# Shaping a minibinder for a bacterial plasmid stabilization protein

The target is a bacterial plasmid stabilization system protein.

Target sequence: MNLEKNWELKIDPGVYKDLSKIPKNYATKIWDAISYFSNSPYSGDIEKIKGEVNLWRRRVGVYRIFYEIYPKVNFIHILWIERRSSKTY

Starting binder sequence: VSEERRELYRRFNDAARRMSAALAERGRDVEVVLVDPDEVTDESEDETVVAMMEQKSALVEAGREVDPELARAFQEEVFALVREWLLLPD

Structure prediction before any mutation:
């Protein structure tokens, strides 16, 4: 039984637009990951972004969820989603 | 928009209405602005969803102040509706 606190999620309006442009099978996986943040923002393949104060990244396949964590108030702000580029040239 | 999409917007409205009533029972009045599903166009749909999610955030925040379990149940209901929305054909 997960005894973690119930985190408050605020989702930037642009996230819904980002999701609508992503293929459905990936969009639902990303949404499931976002929905799980209310249980814990620290699970999964995550990394704190160097040079930013509260900015984090969660990997979901070829996509990344960007979000901020505010532990003092149990608050998470979901900001945007990006597809990782597979090419460097 | 498709009739399937209009039905989802009706379900969002119903959930918001129920949450507002539950908050009022607990002494917390939150004004809700319900979308008219018949007025949603392909061009206005993205902004309509944004407005509905902003409304959801306000209701969840109010719920956490008076009954955290109510707020959690409402958020889970809305999250399931968003998941259905993502699966609908364009």
């Amino acid at each position: 039984m997960n005894l973690e606190k119930n985190w408050e999620l605020k989702i930037d309006p642009g996230v819904y637009k980002d999701l609508s442009k992503i293929p459905k099978n990936y969009a639902t996986k990303i949404w499931d990951a976002i929905s799980y943040f209310s249980n814990s923002p620290y699970s999964g393949d995550i990394e704190k972004i160097k040079g930013e104060v509260n900015l984090w990244r969660r990997r979901v396949g070829v996509y990344r969820i960007f979000y901020e964590i505010y532990p003092k108030v149990n608050f998470i702000h979901i900001l945007w989603i990006e597809r990782r580029s597979s090419k460097t040239y | 928009v498709s009739e399937e999409r209009r039905e989802l917007y009706r379900r969002f409205n119903d959930a918001a209405r129920r949450m507002s009533a539950a908050l009022a029972e607990r002494g917390r009045d939150v004004e809700v602005v319900l979308v008219d599903p018949d007025e949603v166009t392909d061009e206005s749909e993205d902004e309509t969803v944004v407005a509905m999610m902003e409304q959801k955030s306000a209701l969840v925040e109010a719920g956490r102040e008076v009954d955290p379990e109510l707020a959690r149940a409402f958020q889970e209901e809305v999250f399931a509706l968003v998941r259905e929305w993502l699966l609908l054909p364009d």

All structures and binding outcomes here are computed, not measured.

## The first helix and the tail

Does giving the binder tyrosine in place of Phe12, with alanine in place of both Asp14 and Ser20, reduce binding to the target? No, predicted binding holds. All three sit in the first helix and make no lasting contact with the target before or after. The binder's Lys56 and Gln75 gain hydrogen bonds to the target's backbone without evident benefit, so the starting design remains our baseline.

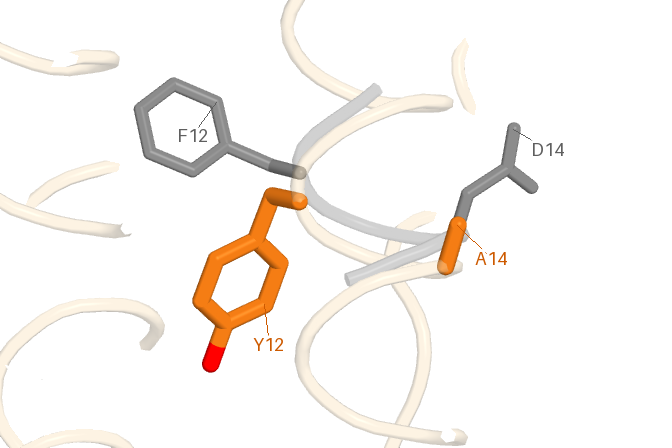
Tyrosine in place of Phe12 and alanine in place of Asp14, with old side chains gray and new ones orange; target residues, blue in close-ups, are too distant to appear. Here and below, any dashes link polar atoms that lie close in one sampled model; the text goes by what most predictions agree on, which may be fewer bonds.

Does the variant with alanine in place of Leu88 bind more tightly than the baseline? Yes, it is predicted to. In the loop after the third helix, leucine only grazes the target's Lys24, whereas with alanine the binder's backbone hydrogen-bonds to that lysine at both positions 88 and 86. A smaller side chain may let the backbone settle closer, even though the binder's Arg5 now lies near the like-charged lysine. This substitution joins the baseline.

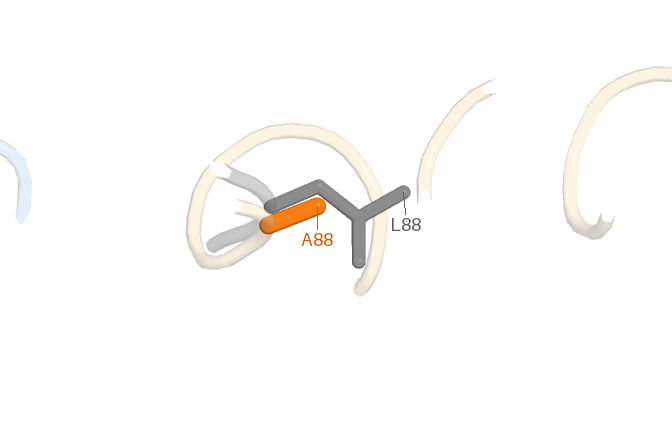
Alanine in place of Leu88, with no target residue near enough to show.

## Along the third helix

Should we expect valine in place of Leu86 to leave binding intact, or change it? Change it for the worse, the prediction says. Leucine rests against the target's Leu19, Ala27 and Trp31. Valine trades Trp31 for the target's Thr28 and loses the backbone hydrogen bond to its Lys24. Shorter and less comfortable in a helix, valine probably fills this site poorly, and we keep leucine.

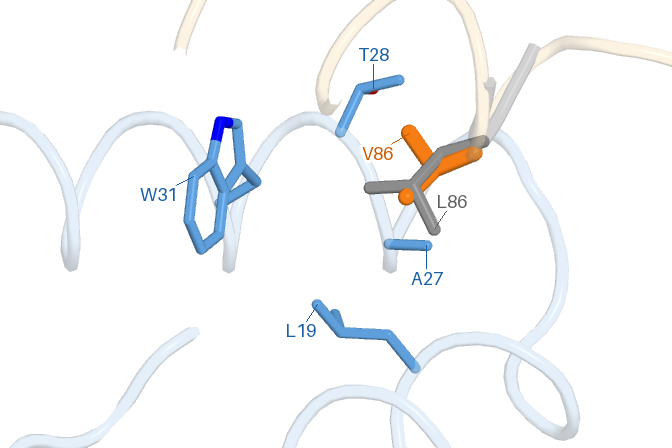
Valine in place of Leu86, beside the target's Leu19, Ala27, Thr28 and Trp31.

Is binding preserved with tyrosine in place of Phe79? No, predicted binding is reduced. Both rings meet the target's Trp31 and Ser35, but tyrosine gives up the contacts with its Leu9 and Ile11. The added hydroxyl is plausibly unwelcome beside those nonpolar side chains, and the baseline stands.

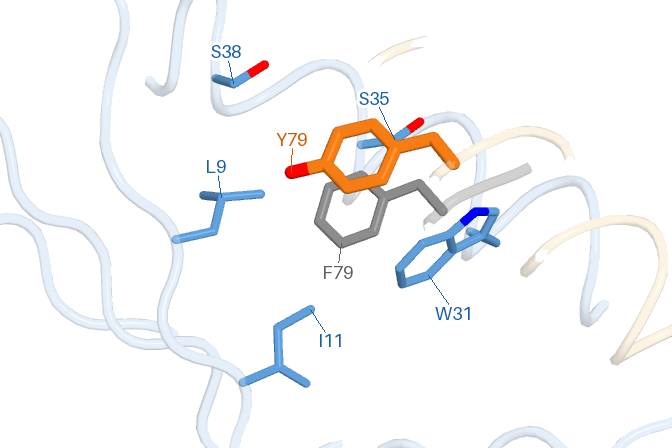
Tyrosine in place of Phe79, among the target's Leu9, Ile11, Trp31 and Ser35.

Does glutamate in place of Arg72 reduce binding? No, computed binding holds. Arginine only brushes the target's Asn6, while glutamate lies against it and forms a hydrogen bond. Losses elsewhere, including contacts with the target's Ile11, Tyr16 and Ser20, may cancel that gain. The substitution is not carried forward.

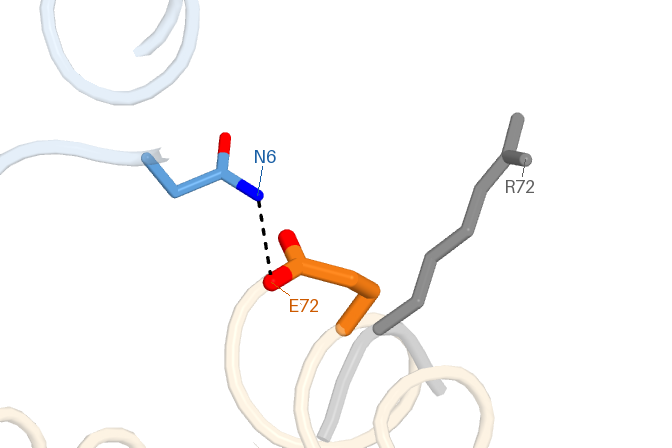
Glutamate in place of Arg72 near the target's Asn6, with the old binder laid onto the new pose.

With tyrosine in place of Trp85, does the binder hold the target more tightly than the baseline does? No; modelled binding is weaker. The large tryptophan ring reaches the target's Ser20, while the smaller tyrosine finds no consistent partner. Among other changes, the binder's Arg64 loses its salt bridge to the target's Glu8, so the cost may not be purely local. Tryptophan stays.

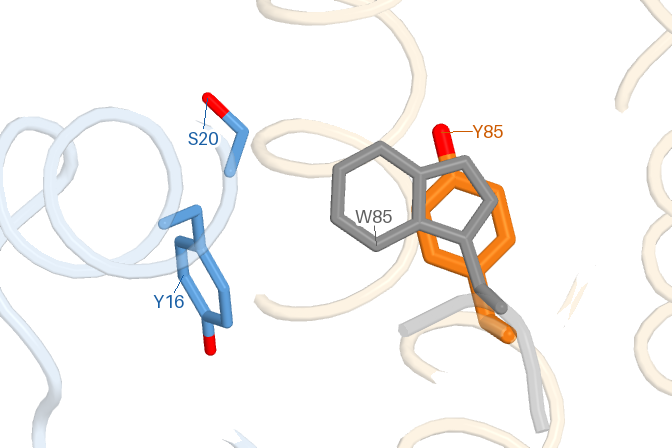
Tyrosine in place of Trp85, with the target's Tyr16 and Ser20.

Should we expect leucine in place of Phe79 to leave binding intact, or change it? Change it for the better, by prediction. Leucine lets go of the target's Ile11 but still touches its Leu9, Trp31 and Ser35. Meanwhile the binder's Lys56 and Arg64 gain hydrogen bonds to the target's backbone at Leu9 and Val73, respectively. A more compact hydrophobic group may let the second helix seat better, despite a few contacts lost farther along the third. Leu79 enters the baseline.

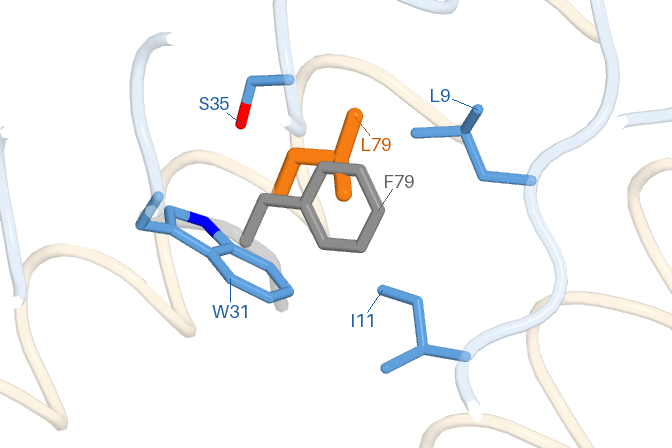
Leucine in place of Phe79, among the target's Leu9, Ile11, Trp31 and Ser35.

Is binding preserved with alanine in place of Leu79? No, it is predicted to fall sharply. The backbone hydrogen bond to the target's Trp31 survives, but side-chain contact with its Leu9, Trp31 and Ser35 disappears, and the binder shifts position. A methyl group seems too small to fill this space, so we keep leucine.

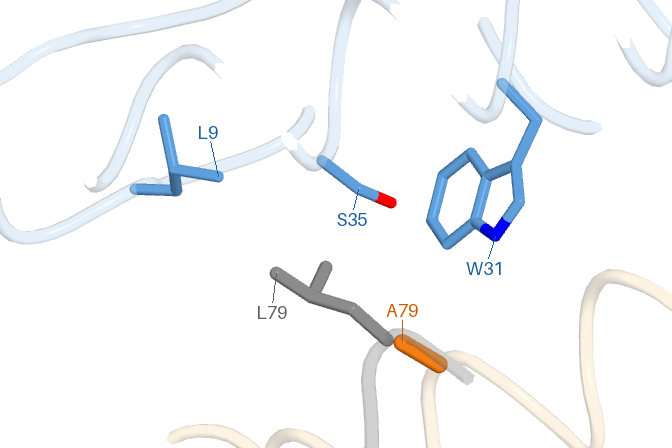
Alanine in place of Leu79, facing the target's Leu9, Trp31 and Ser35.

## Across the second and third helices

Does combining glutamate in place of Asp46, isoleucine in place of Gln75 and alanine in place of Val82 reduce binding? Yes, predicted binding drops greatly, and no reliable arrangement of the complex emerges. In the baseline, Asp46 skims the target's Lys17, Gln75 hydrogen-bonds to the target's backbone at Trp7 and Leu9, and Val82 leans on the target's Trp31. Isoleucine's side chain cannot make those bonds, and alanine offers less nonpolar surface, but this step cannot assign the blame. None is kept.

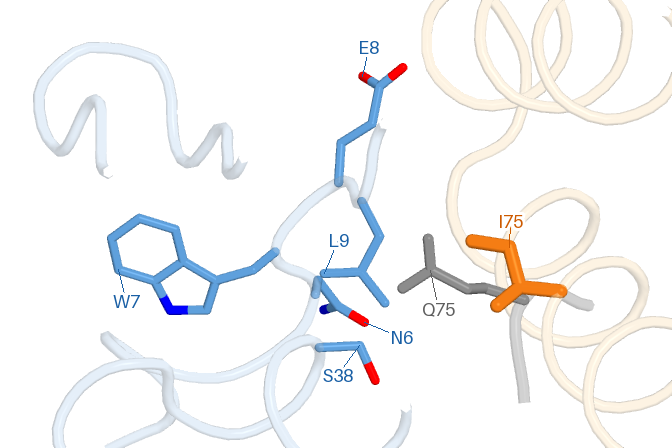
Isoleucine in place of Gln75, near the target's Asn6, Trp7, Glu8, Leu9 and Ser38.

Does the variant with glutamine in place of Pro68 bind more tightly than the baseline? No, computed binding is essentially unchanged. Early in the third helix, proline hardly reaches the target's Asn6, while glutamine hydrogen-bonds to it through both backbone and side chain. Such bonds at the rim may do little more than replace bonds to water. Proline remains.

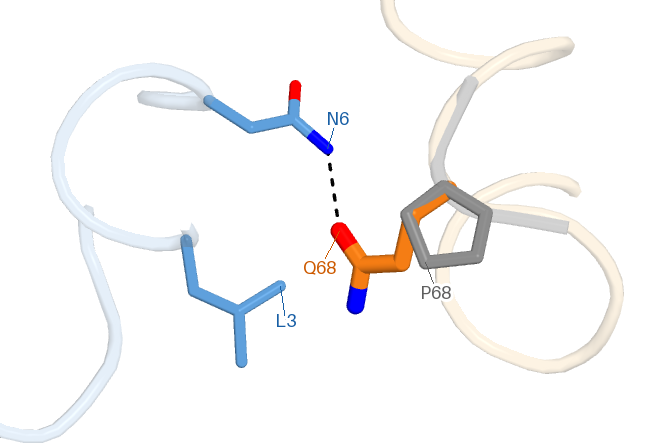
Glutamine in place of Pro68, with the target's Leu3 and Asn6.

Should we expect tyrosine in place of Met53, alanine in place of Leu79 and phenylalanine in place of Leu86 to leave binding intact, or change it? The prediction is a large change for the worse, with the binder's placement uncertain. Met53 normally meets the target's Tyr16, and both leucines touch its Trp31. Alanine at 79 is already damaging alone, so we cannot tell whether the two new rings add to the harm. The baseline stands.

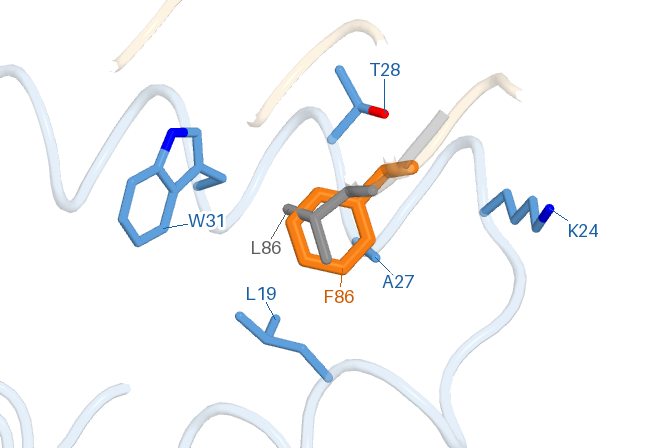
Phenylalanine in place of Leu86, among the target's Leu19, Lys24, Ala27, Thr28 and Trp31.

Is binding preserved with alanine in place of Val50, serine in place of Glu61 and phenylalanine in place of Arg72? Preserved and improved, the prediction says. Alanine keeps valine's contact with the target's Pro13, and serine removes a negative charge from beside its Glu8. Phenylalanine spreads across the target's Asn6, Trp7 and Glu8, where arginine meets only Asn6. Less repulsion and broader packing could each help, though neither is tested alone. All three substitutions enter the baseline.

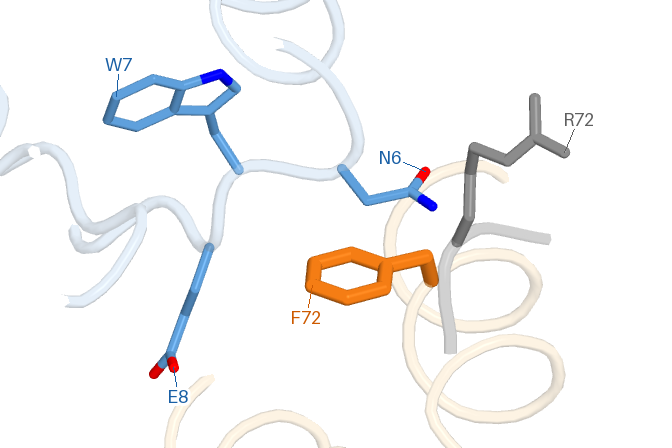
Phenylalanine in place of Arg72, beside the target's Asn6, Trp7 and Glu8.

Does lysine in place of Asp46 reduce binding? No, modelled binding holds. From the second helix, aspartate makes only glancing contact with the target's Tyr16, Lys17 and Ser20, while the longer lysine lies against the last two. Tolerance of a reversed charge suggests that little depends on this position, and we keep aspartate.

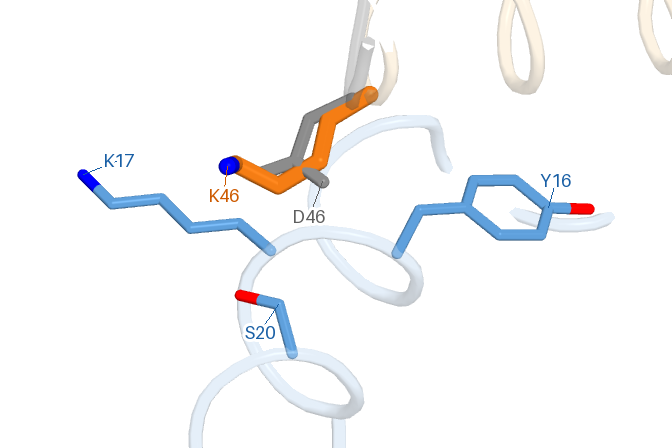
Lysine in place of Asp46, near the target's Tyr16, Lys17 and Ser20.

## Facing the target's helices and strand

Does the variant with aspartate in place of Leu86 bind more tightly than the baseline? No; predicted binding is far weaker, and the binder cannot be placed with confidence. Leucine nestles among the target's Leu19, Ala27, Thr28 and Trp31. Burying a short, charged side chain in that largely nonpolar patch probably costs too much, so leucine stays.

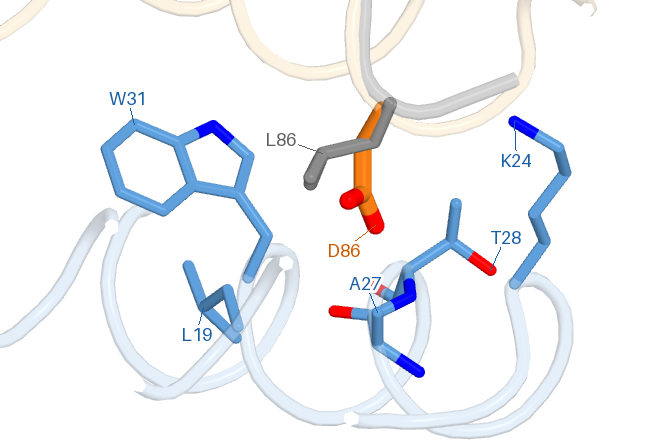
Aspartate in place of Leu86, laid onto the earlier design's pose beside the target's Leu19, Ala27, Thr28 and Trp31.

Should we expect asparagine in place of Phe72, phenylalanine in place of Leu79 and alanine in place of Arg83 to leave binding intact, or change it? Change it, and by prediction much for the worse. Asparagine retains only a faint touch on the target's Asn6, and alanine forfeits arginine's salt bridge to its Asp32 and most of the contact with its Trp31. Phenylalanine at 79 keeps leucine's partners, though we have seen it is the less favored of the two. The cost may be shared, and none is adopted.

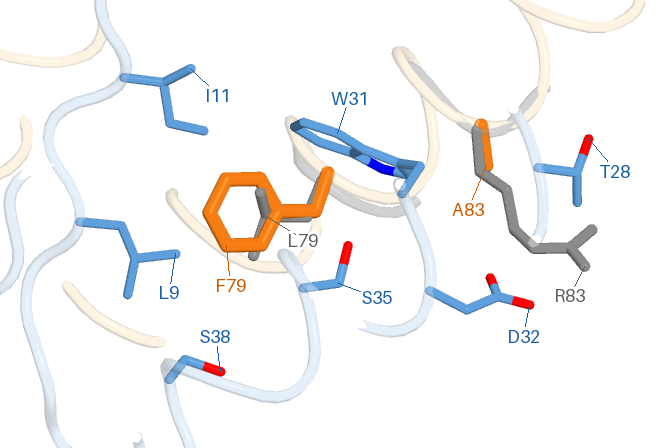
Phenylalanine in place of Leu79 and alanine in place of Arg83, with target residues including Leu9, Trp31, Asp32 and Ser35.

Is binding preserved with lysine in place of Glu54? Yes, it is computed to be essentially preserved. This second-helix glutamate forms a salt bridge with the target's Lys10, whereas lysine has no lasting partner. The bridge seems to contribute little, perhaps because water competes for both charges. The baseline is unchanged.

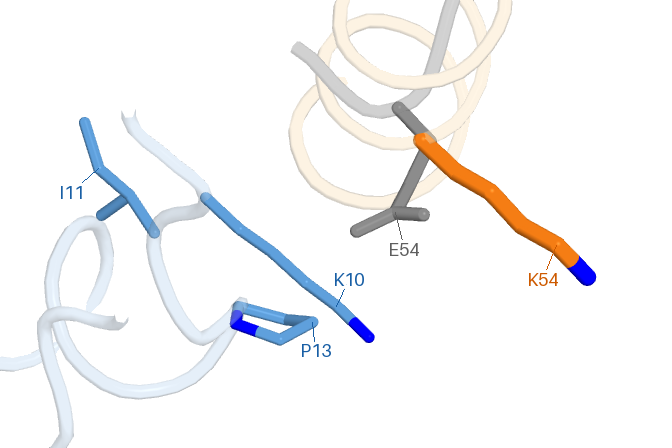
Lysine in place of Glu54, near the target's Lys10, Ile11 and Pro13.

Does combining valine in place of Leu79, alanine in place of Arg83 and methionine in place of Leu86 reduce binding? Yes, predicted binding falls steeply, leaving no trustworthy picture of the new contacts. All three original residues touch the target's Trp31, and arginine also pairs with its Asp32. Altering them together probably spoils the fit, even though every replacement is nonpolar. Their separate effects are unknown, and none is kept.

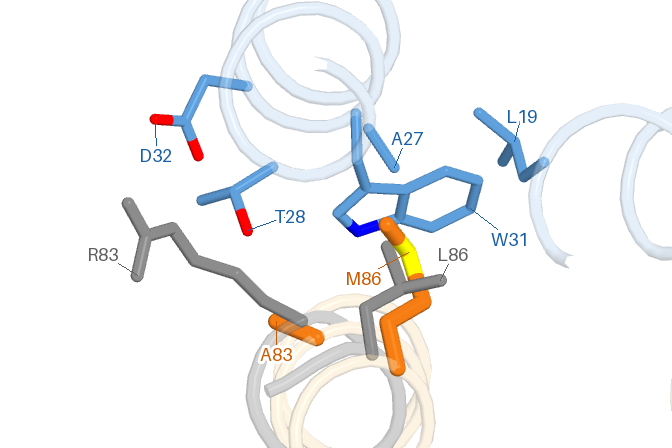
Methionine in place of Leu86 and alanine in place of Arg83, with the target's Leu19, Ala27, Thr28, Trp31 and Asp32.

## The whole interface

The best design differs from the start in carrying Ala50, Ser61, Phe72, Leu79 and Ala88. It is predicted to bind far better, with a confidently modelled interface.

Final binder sequence: VSEERRELYRRFNDAARRMSAALAERGRDVEVVLVDPDEVTDESEDETVAAMMEQKSALVSAGREVDPELAFAFQEEVLALVREWLLAPD

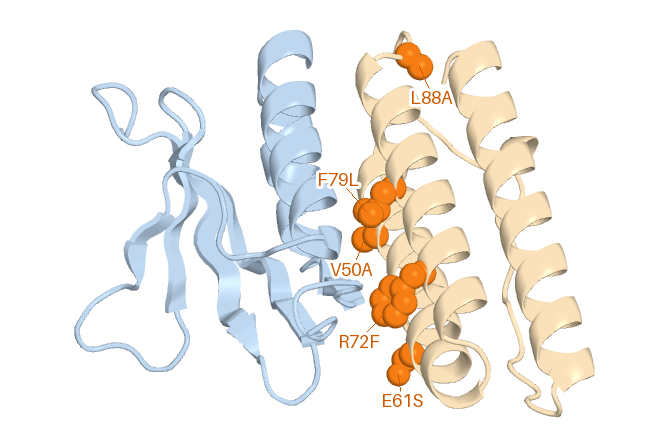
The final complex, with the target pale blue, the binder pale orange and side chains that differ from the start as orange spheres.

What, then, does this target want? The predictions favor a binder helix fitted around the target's Trp31, with leucine at binder positions 79 and 86, followed by a small residue at 88, where the backbone meets the target's Lys24. On the weaker evidence of combined substitutions, they also favor valine at 82 against that tryptophan, arginine at 83 for the target's Asp32, and glutamine at 75 for the target's backbone. The same caution applies to an aromatic ring at 72 and an uncharged residue at 61, both near the target's Glu8.

The predictions disfavor alanine or tyrosine at binder position 79, valine or aspartate at 86, and tyrosine in place of Trp85. They are largely indifferent to the polar substitutions tried at 46, 54 and 68, which suggests that a close hydrophobic fit at the center matters more than extra polar contacts at the rim.